# Substitutions in a minibinder against a SpoVT-AbrB domain-containing protein

The target was a SpoVT-AbrB domain-containing protein from Bacillaceae.

Target sequence: MYTKNYSVPVELNKAIDMIIECTVSTRFTVRIPKLIREILSISPGDLVNVGFSNNQEALLISKAIHDTIDNKIIVSKSNIITIPVELRRYLNIKRGDQFKIYNINNRIMVLMKKK

Starting binder: DDDDDLDLYVFFRVNGKRLERFKAHIDDEDDEDESIDELIRWYVRIAVNEGKKAGATEYKYKVVDDPDLDWEEVEDEVEDIEWITIDDE

The predicted pose of the binder on its target:
């Protein structure tokens, strides 16, 4: 079994607007803003999970759980993460798309695509 | 330059059963003092250390320059690459 379920159950109604935006690069990466890195304790070399919400409208990034290794993304030296190709295709994410950033419980960075 | 950027894929298995995989973006602009080979080794070391903690016994990896390859496509490219044993001390 190759593919894992990227859907993560979350309470989006608890998301707090961080009043920060990010943009998808030409290589389908996003840079994690400093405020978000501080709140989530994310540093270069750390592992994060990248998934999507049950309603399939939000990307979800969180520090990886230690006892699984599936679909983890290593935070680059420039604090950049890649969006897995499978997620990019499933959510129809395009180069240059802009996202508003929210946070849930200081554990989950939520990216909502701007219209 | 974005066309010099690379993606690292690391594959793991435990007792002949495949564990899943790590992915990392490698940006050559991050590295004024390190070669691309040194960056690759740094990411591979991180991945292998985490795989070992999760019980992986073997790994292999591939660095690709095409950002549109998914996990299945990369795995097909590495099918013939030998698995490397994660050593215990």
């Amino acid at each position: 079994m190759y593919t894992k379920n990227y859907s993560v159950p979350v309470e989006l109604n608890k998301a707090i607007d961080m009043i920060i935006e990010c943009t998808v690069s030409t290589r389908f990466t996003v840079r994690i803003p400093k405020l978000i890195r501080e709140i989530l304790s994310i540093s270069p070399g750390d592992l994060v999970n990248v998934g999507f919400s049950n309603n399939q409208e939000a990307l979800l990034i969180s520090k990886a759980i230690h006892d699984t290794i599936d679909n983890k993304i290593i935070v680059s030296k420039s604090n950049i993460i890649t969006i897995p190709v499978e997620l990019r295709r499933y959510l129809n994410i395009k180069r240059g798309d802009q996202f508003k950033i929210y946070n849930i419980n200081n554990r989950i960075m939520v990216l909502m695509k701007k219209k | 330059d974005d066309d010099d950027d690379l993606d690292l894929y690391v594959f793991f298995r435990v007792n002949g059963k495949r564990l899943e995989r790590f992915k990392a973006h490698i940006d050559d602009e991050d590295d004024e003092d390190e070669s691309i080979d040194e960056l690759i080794r740094w990411y591979v070391r991180i991945a292998v250390n985490e795989g070992k903690k999760a019980g992986a016994t073997e790994y292999k990896y591939k660095v690709v320059d095409d950002p549109d390859l998914d996990w299945e496509e990369v795995e097909d490219e590495v099918e013939d690459i030998e698995w490397i044993t994660i050593d215990d001390e």

Every structure and effect on binding described here was computed, and none was measured experimentally.

## Y43Q/K53Y/E75Y

This mutant was predicted to be severely damaging relative to its parent, the starting design. Binder Y43 had rested against target I74 and S76 and hydrogen-bonded to the K77 backbone, while the other two positions made little contact. Losing the ring is the likeliest cause, but the mutant could not be placed reliably on the target.

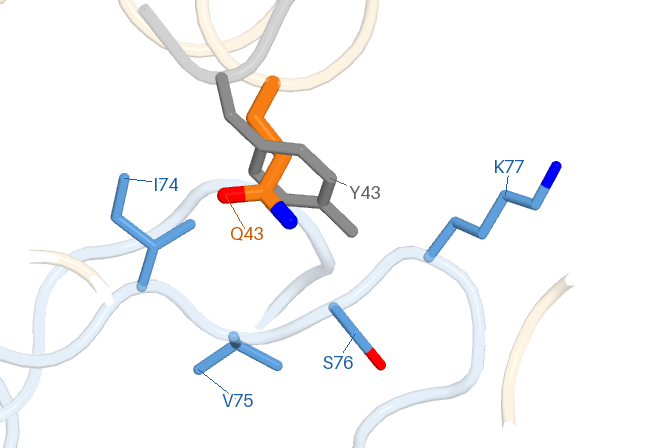
Y43Q near target I74, S76 and K77, with the old side chain gray, the new one orange and target residues blue. Dashes in these pictures mark polar contacts in a single prediction; the description keeps to bonds found in a majority of the models.

## D5Q/D7W/H25Q

These substitutions were also predicted to be highly damaging. Binder D5 and D7 had engaged target R27, the latter through a salt bridge, and binder H25 had lain against target T29 and I80. Removing acids beside an arginine plausibly hurt, although no dependable model of the complex emerged.

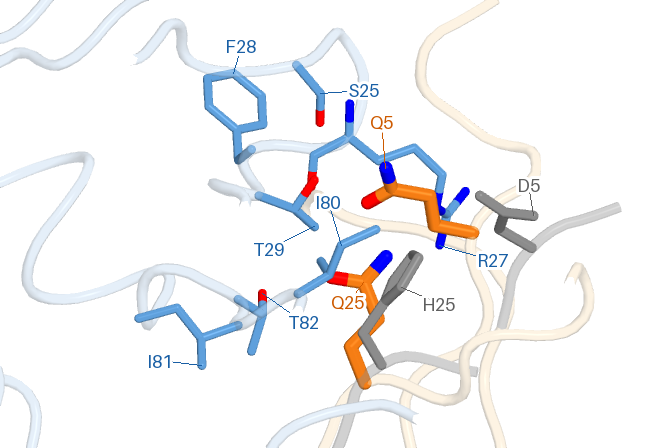
H25Q and D5Q overlaid on the parent's pose, near target R27, T29 and I80.

## L19E/R21I/D30V

This combination was predicted to be neutral and was not kept. Binder position 19 left target I69, position 21 traded backbone bonds with target N71 and K72 for contact with K4, and position 30 released target K77 and S78. New hydrogen bonds, including binder D27 to target S78, may have compensated.

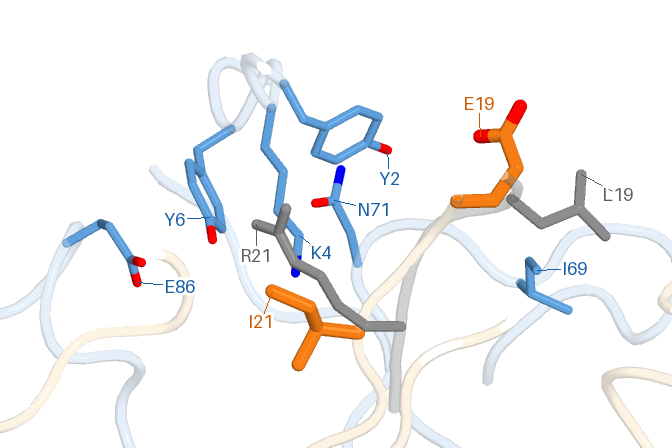
R21I and L19E with target Y2, K4, I69 and N71.

## R18W/D30G/K53Q

The prediction here was severely damaging. Of the three binder residues, only D30 had made steady contacts, with target K77 and S78, yet the previous mutant had tolerated valine there. Glycine may have loosened the loop, but without a reliable pose the cause remained open.

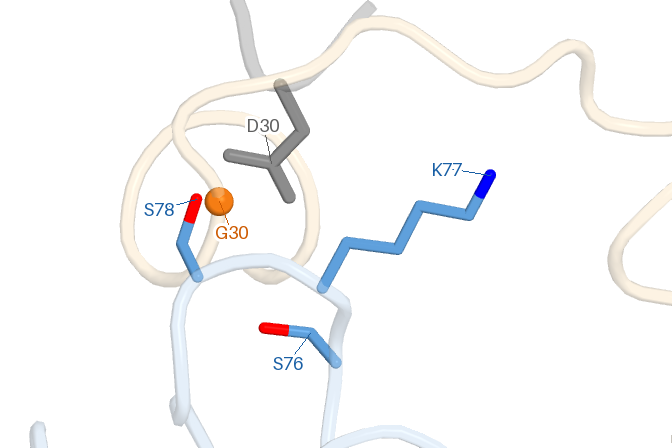
D30G overlaid on the parent's pose, beside target S76, K77 and S78.

## A24V/E72D

This pair was predicted to be advantageous and became the parent. In the binder's second strand, V24 kept alanine's contact with target I74 and also reached S76, while helical position 72 lost target Y2. Nearby, binder F22 moved from target I69 to I74, and binder E20 gained a salt bridge to target K72. Valine suits a strand and probably filled the interface better, though it was not tested alone.

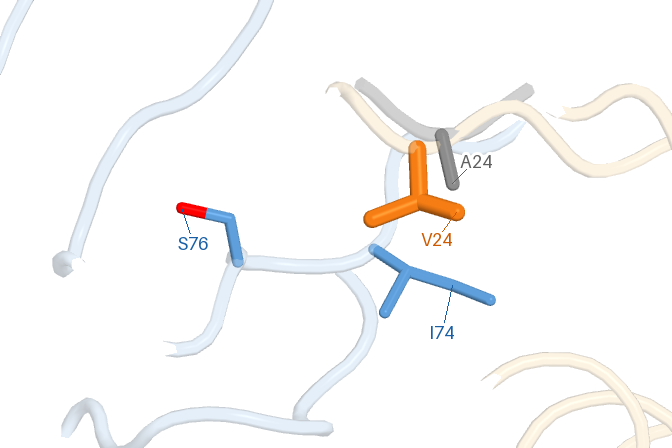
A24V beside target I74 and S76.

## D7N/H25F

Against the new parent, this mutant was predicted to be strongly damaging. Neutral N7 in the binder's first strand lost the salt bridge to target R27, and binder D2 let go of target T26. Binder F25 retained only target T82, where histidine had also met R27, T29 and I80. Losing the charge may have unsettled this whole patch.

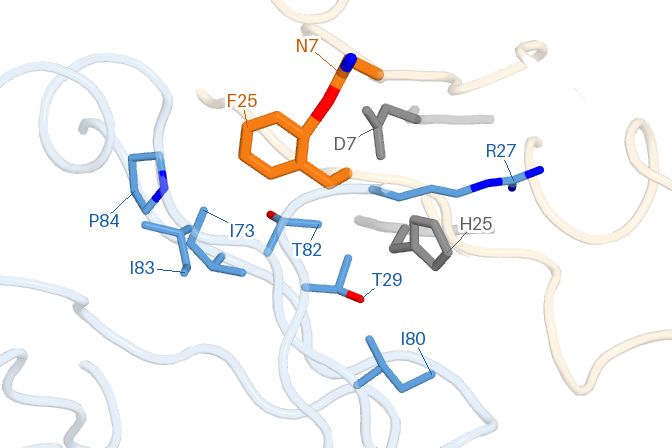
H25F and D7N with target R27, T29, I80 and T82.

## K23G/A54Q/D66N

Together these were predicted to be damaging. Binder G23 preserved the strand's backbone bonds to target K72 and I74 but lost lysine's packing against I73 and T82. A new hydrogen bond from binder Q54 to target D67 apparently did not make up for the missing side chain.

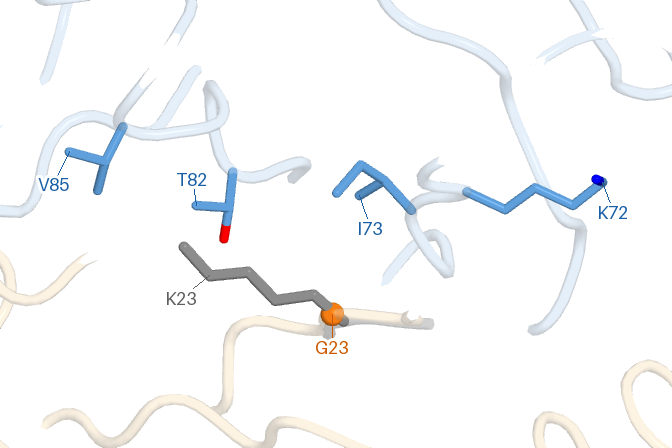
K23G near target K72, I73 and T82.

## D5M/D31Y/W71E

A heavily damaging effect was predicted for this mutant. Binder M5 held the existing contacts with target R27, but loop position 31 lost its salt bridge to target K77. In the binder's second helix, W71E exchanged packing against target N71, I73 and P84 for a salt bridge to K4. Either loss could explain the result.

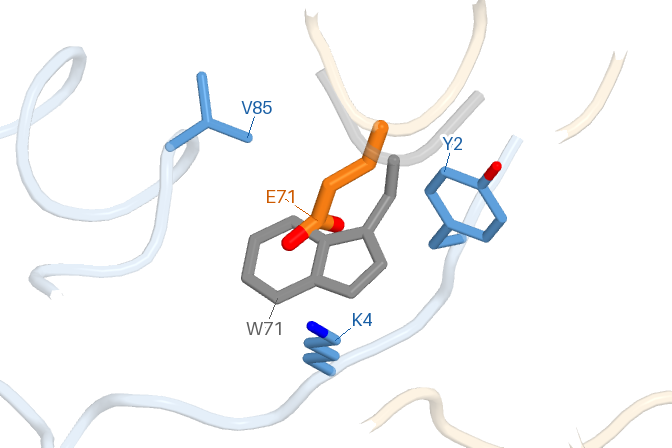
W71E near target Y2, K4 and V85, with the parent overlaid on the new pose.

## F22M/Y43M/A47Q

This set was predicted to be very damaging. Binder M22 kept target L47 but shifted from K72 and I74 to I69. In the binder's first helix, M43 lost the hydrogen bond to the target K77 backbone, while Q47 reached target I74. Flexible methionines seemed poor replacements for the two rings.

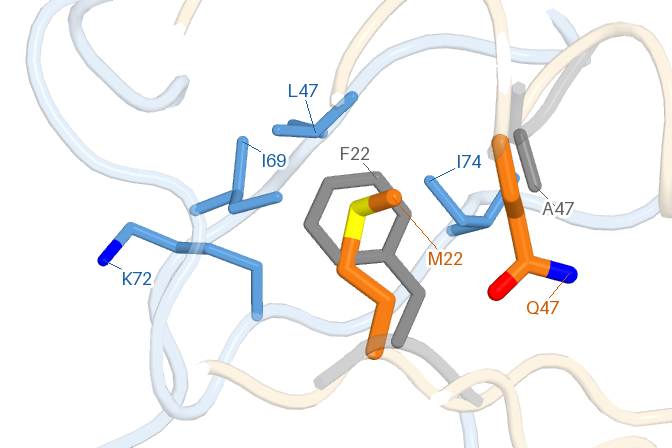
F22M and A47Q with target L47, I69, K72 and I74.

## D5S/H25Y/Y43I

Here too the prediction was severely damaging. Binder S5 maintained the contacts with target R27, but binder Y25 lost target R27 and T82. Binder I43, lacking a hydroxyl, gave up the bond to target K77. Each mutant without Y43 had fared badly, suggesting a need for tyrosine, although other substitutions always accompanied its removal.

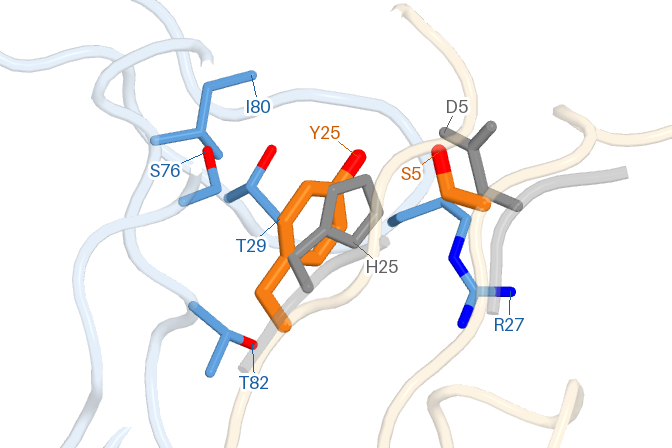
H25Y and D5S with target R27, T29, I80 and T82.

## R21Q/F22M

These neighboring substitutions were predicted to be damaging. Binder Q21 only grazed target N71 and K72, to which arginine had been hydrogen-bonded, and binder M22 no longer reached target I74. The pairing between binder and target strands had probably weakened.

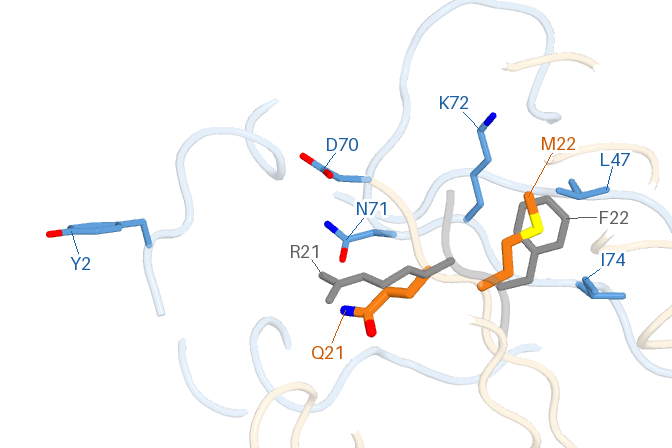
F22M and R21Q with target L47, N71, K72 and I74.

## E20L/H25F/D66N

Predicted to be advantageous, this mutant became the parent. Binder L20 gave up the salt bridge to target K72 and settled against target D70. Binder F25 covered target R27, T29, I80 and T82 as histidine had, and binder N66 made no steady contact. Binder W71 gained hydrogen bonds to target Y6 and E86.

A less polar strand may have packed better, but no substitution was isolated. Since H25F was accommodated here, D7N became the likelier culprit in D7N/H25F.

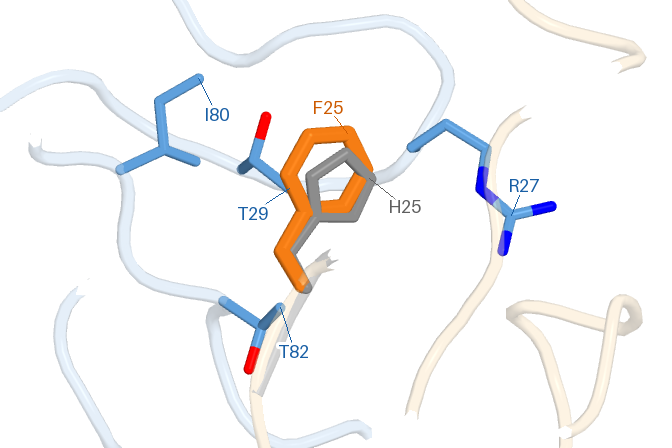
H25F against target R27, T29, I80 and T82.

## D70Y/D72N

Compared with that parent, this pair was predicted to be damaging. In the binder loop, Y70 removed an acid close to target E86 but also the salt bridge to target R89. Both new residues touched target Y2. The lost attraction seemingly outweighed the added packing and relieved repulsion.

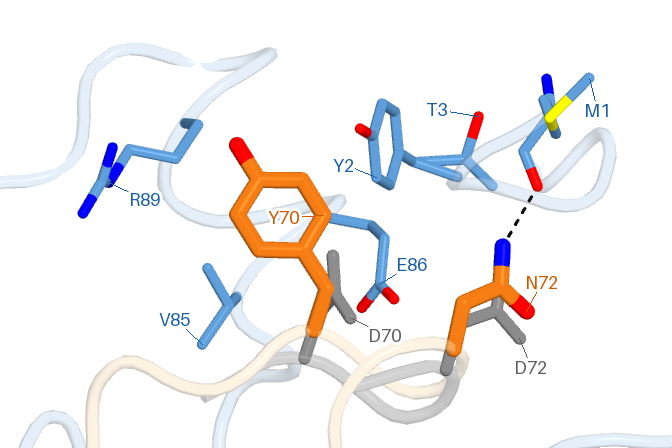
Binder D70Y and D72N with target Y2, E86 and R89.

## L6F/R18N/D68H

This mutant was predicted to be strongly damaging. Binder N18 lost a salt bridge to target D70, and binder H68 lost one to target R88 while picking up F28. Binder position 6 stayed marginal to the interface, so the two broken charge pairs offered the simplest explanation.

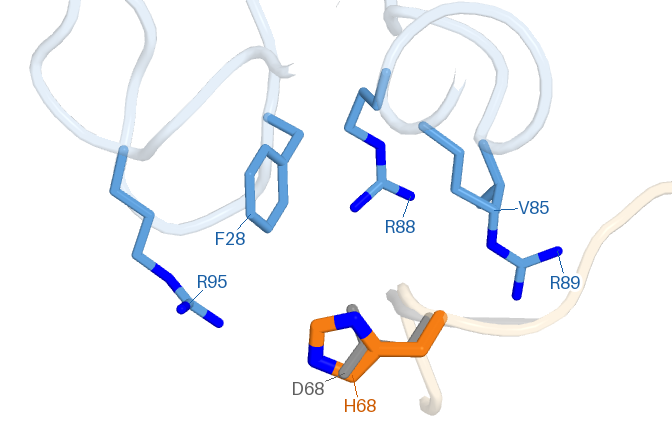
D68H near target F28, R88 and R89.

## L19R/V24E

The computed effect was severely damaging. Binder position 19 had little contact to lose. Binder E24 hydrogen-bonded to the target I74 backbone and reached I73 but left S76, and binder R21 lost bonds to target D70 and N71. A carboxylate among isoleucines probably cost too much to bury and disturbed the strand.

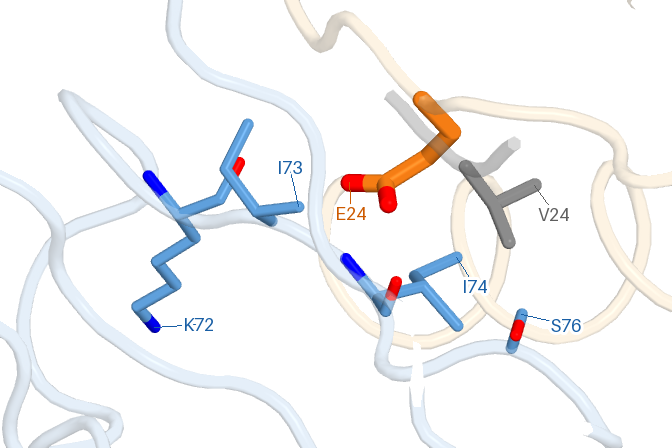
V24E beside target I73, I74 and S76.

## L39M/A47G/P67M

These substitutions were predicted to be highly damaging. Binder M39 largely withdrew from target K77, whereas binder M67 kept proline's contacts and added target F28. Such modest shifts explained little. Glycine in a helix, or a loop without its proline, may have made the binder less rigid.

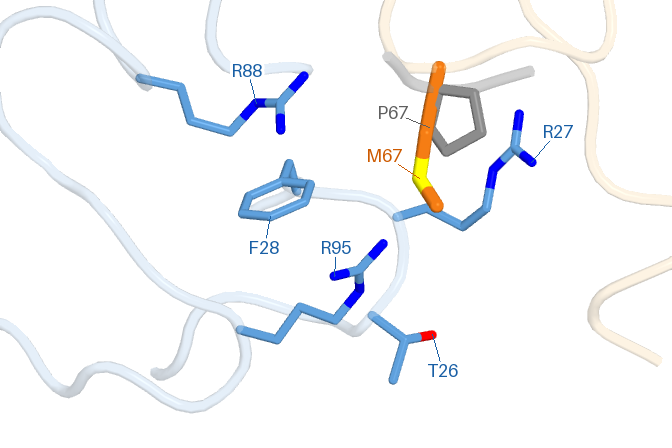
P67M near target R27, F28 and R88.

## L20E/F22I/K23A

A very damaging outcome was predicted for this mutant. Binder E20 formed hydrogen bonds along target T68 to D70, and binder I22 kept phenylalanine's partners while adding target I69. Binder A23, however, lost packing against target I73 and T82, as glycine had. Backbone pairing alone seemed insufficient there, although the other substitutions may have contributed.

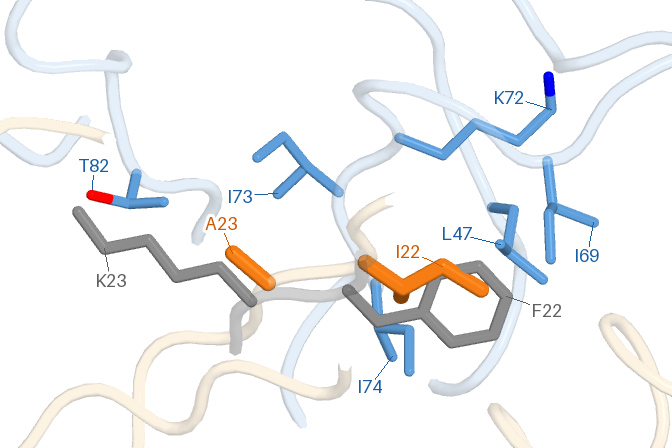
F22I and K23A with target L47, I69, I73 and T82.

## The final design

The best design carried E20L/A24V/H25F/D66N/E72D. It had a confidently modelled interface and was predicted to bind far better than the start.

Final binder: DDDDDLDLYVFFRVNGKRLLRFKVFIDDEDDEDESIDELIRWYVRIAVNEGKKAGATEYKYKVVDNPDLDWDEVEDEVEDIEWITIDDE

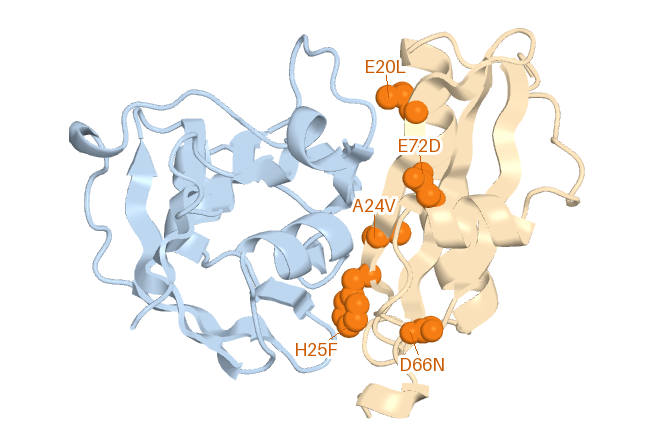
The final complex, with the target pale blue, the binder pale orange and substituted side chains as orange spheres.

## What the predictions favor

The predictions favored a binder strand paired through its backbone with target D70, K72 and I74. Along it, they preferred leucine at 20, arginine at 21, phenylalanine at 22 and 25, a long side chain such as lysine at 23, and a compact hydrophobic one at 24. On either side, aromatic binder residues Y43 and W71 met target S76/K77 and N71/I73, respectively.

They also favored complementary charges: binder D7, D68 and D70 opposite target R27, R88 and R89, and binder R18 opposite target D70.

Because substitutions came in groups, these preferences are inferences. The modelled results argued against removing those charges, replacing the rings at 22, 43 or 71, truncating position 23, burying an acid at 24 or introducing glycine.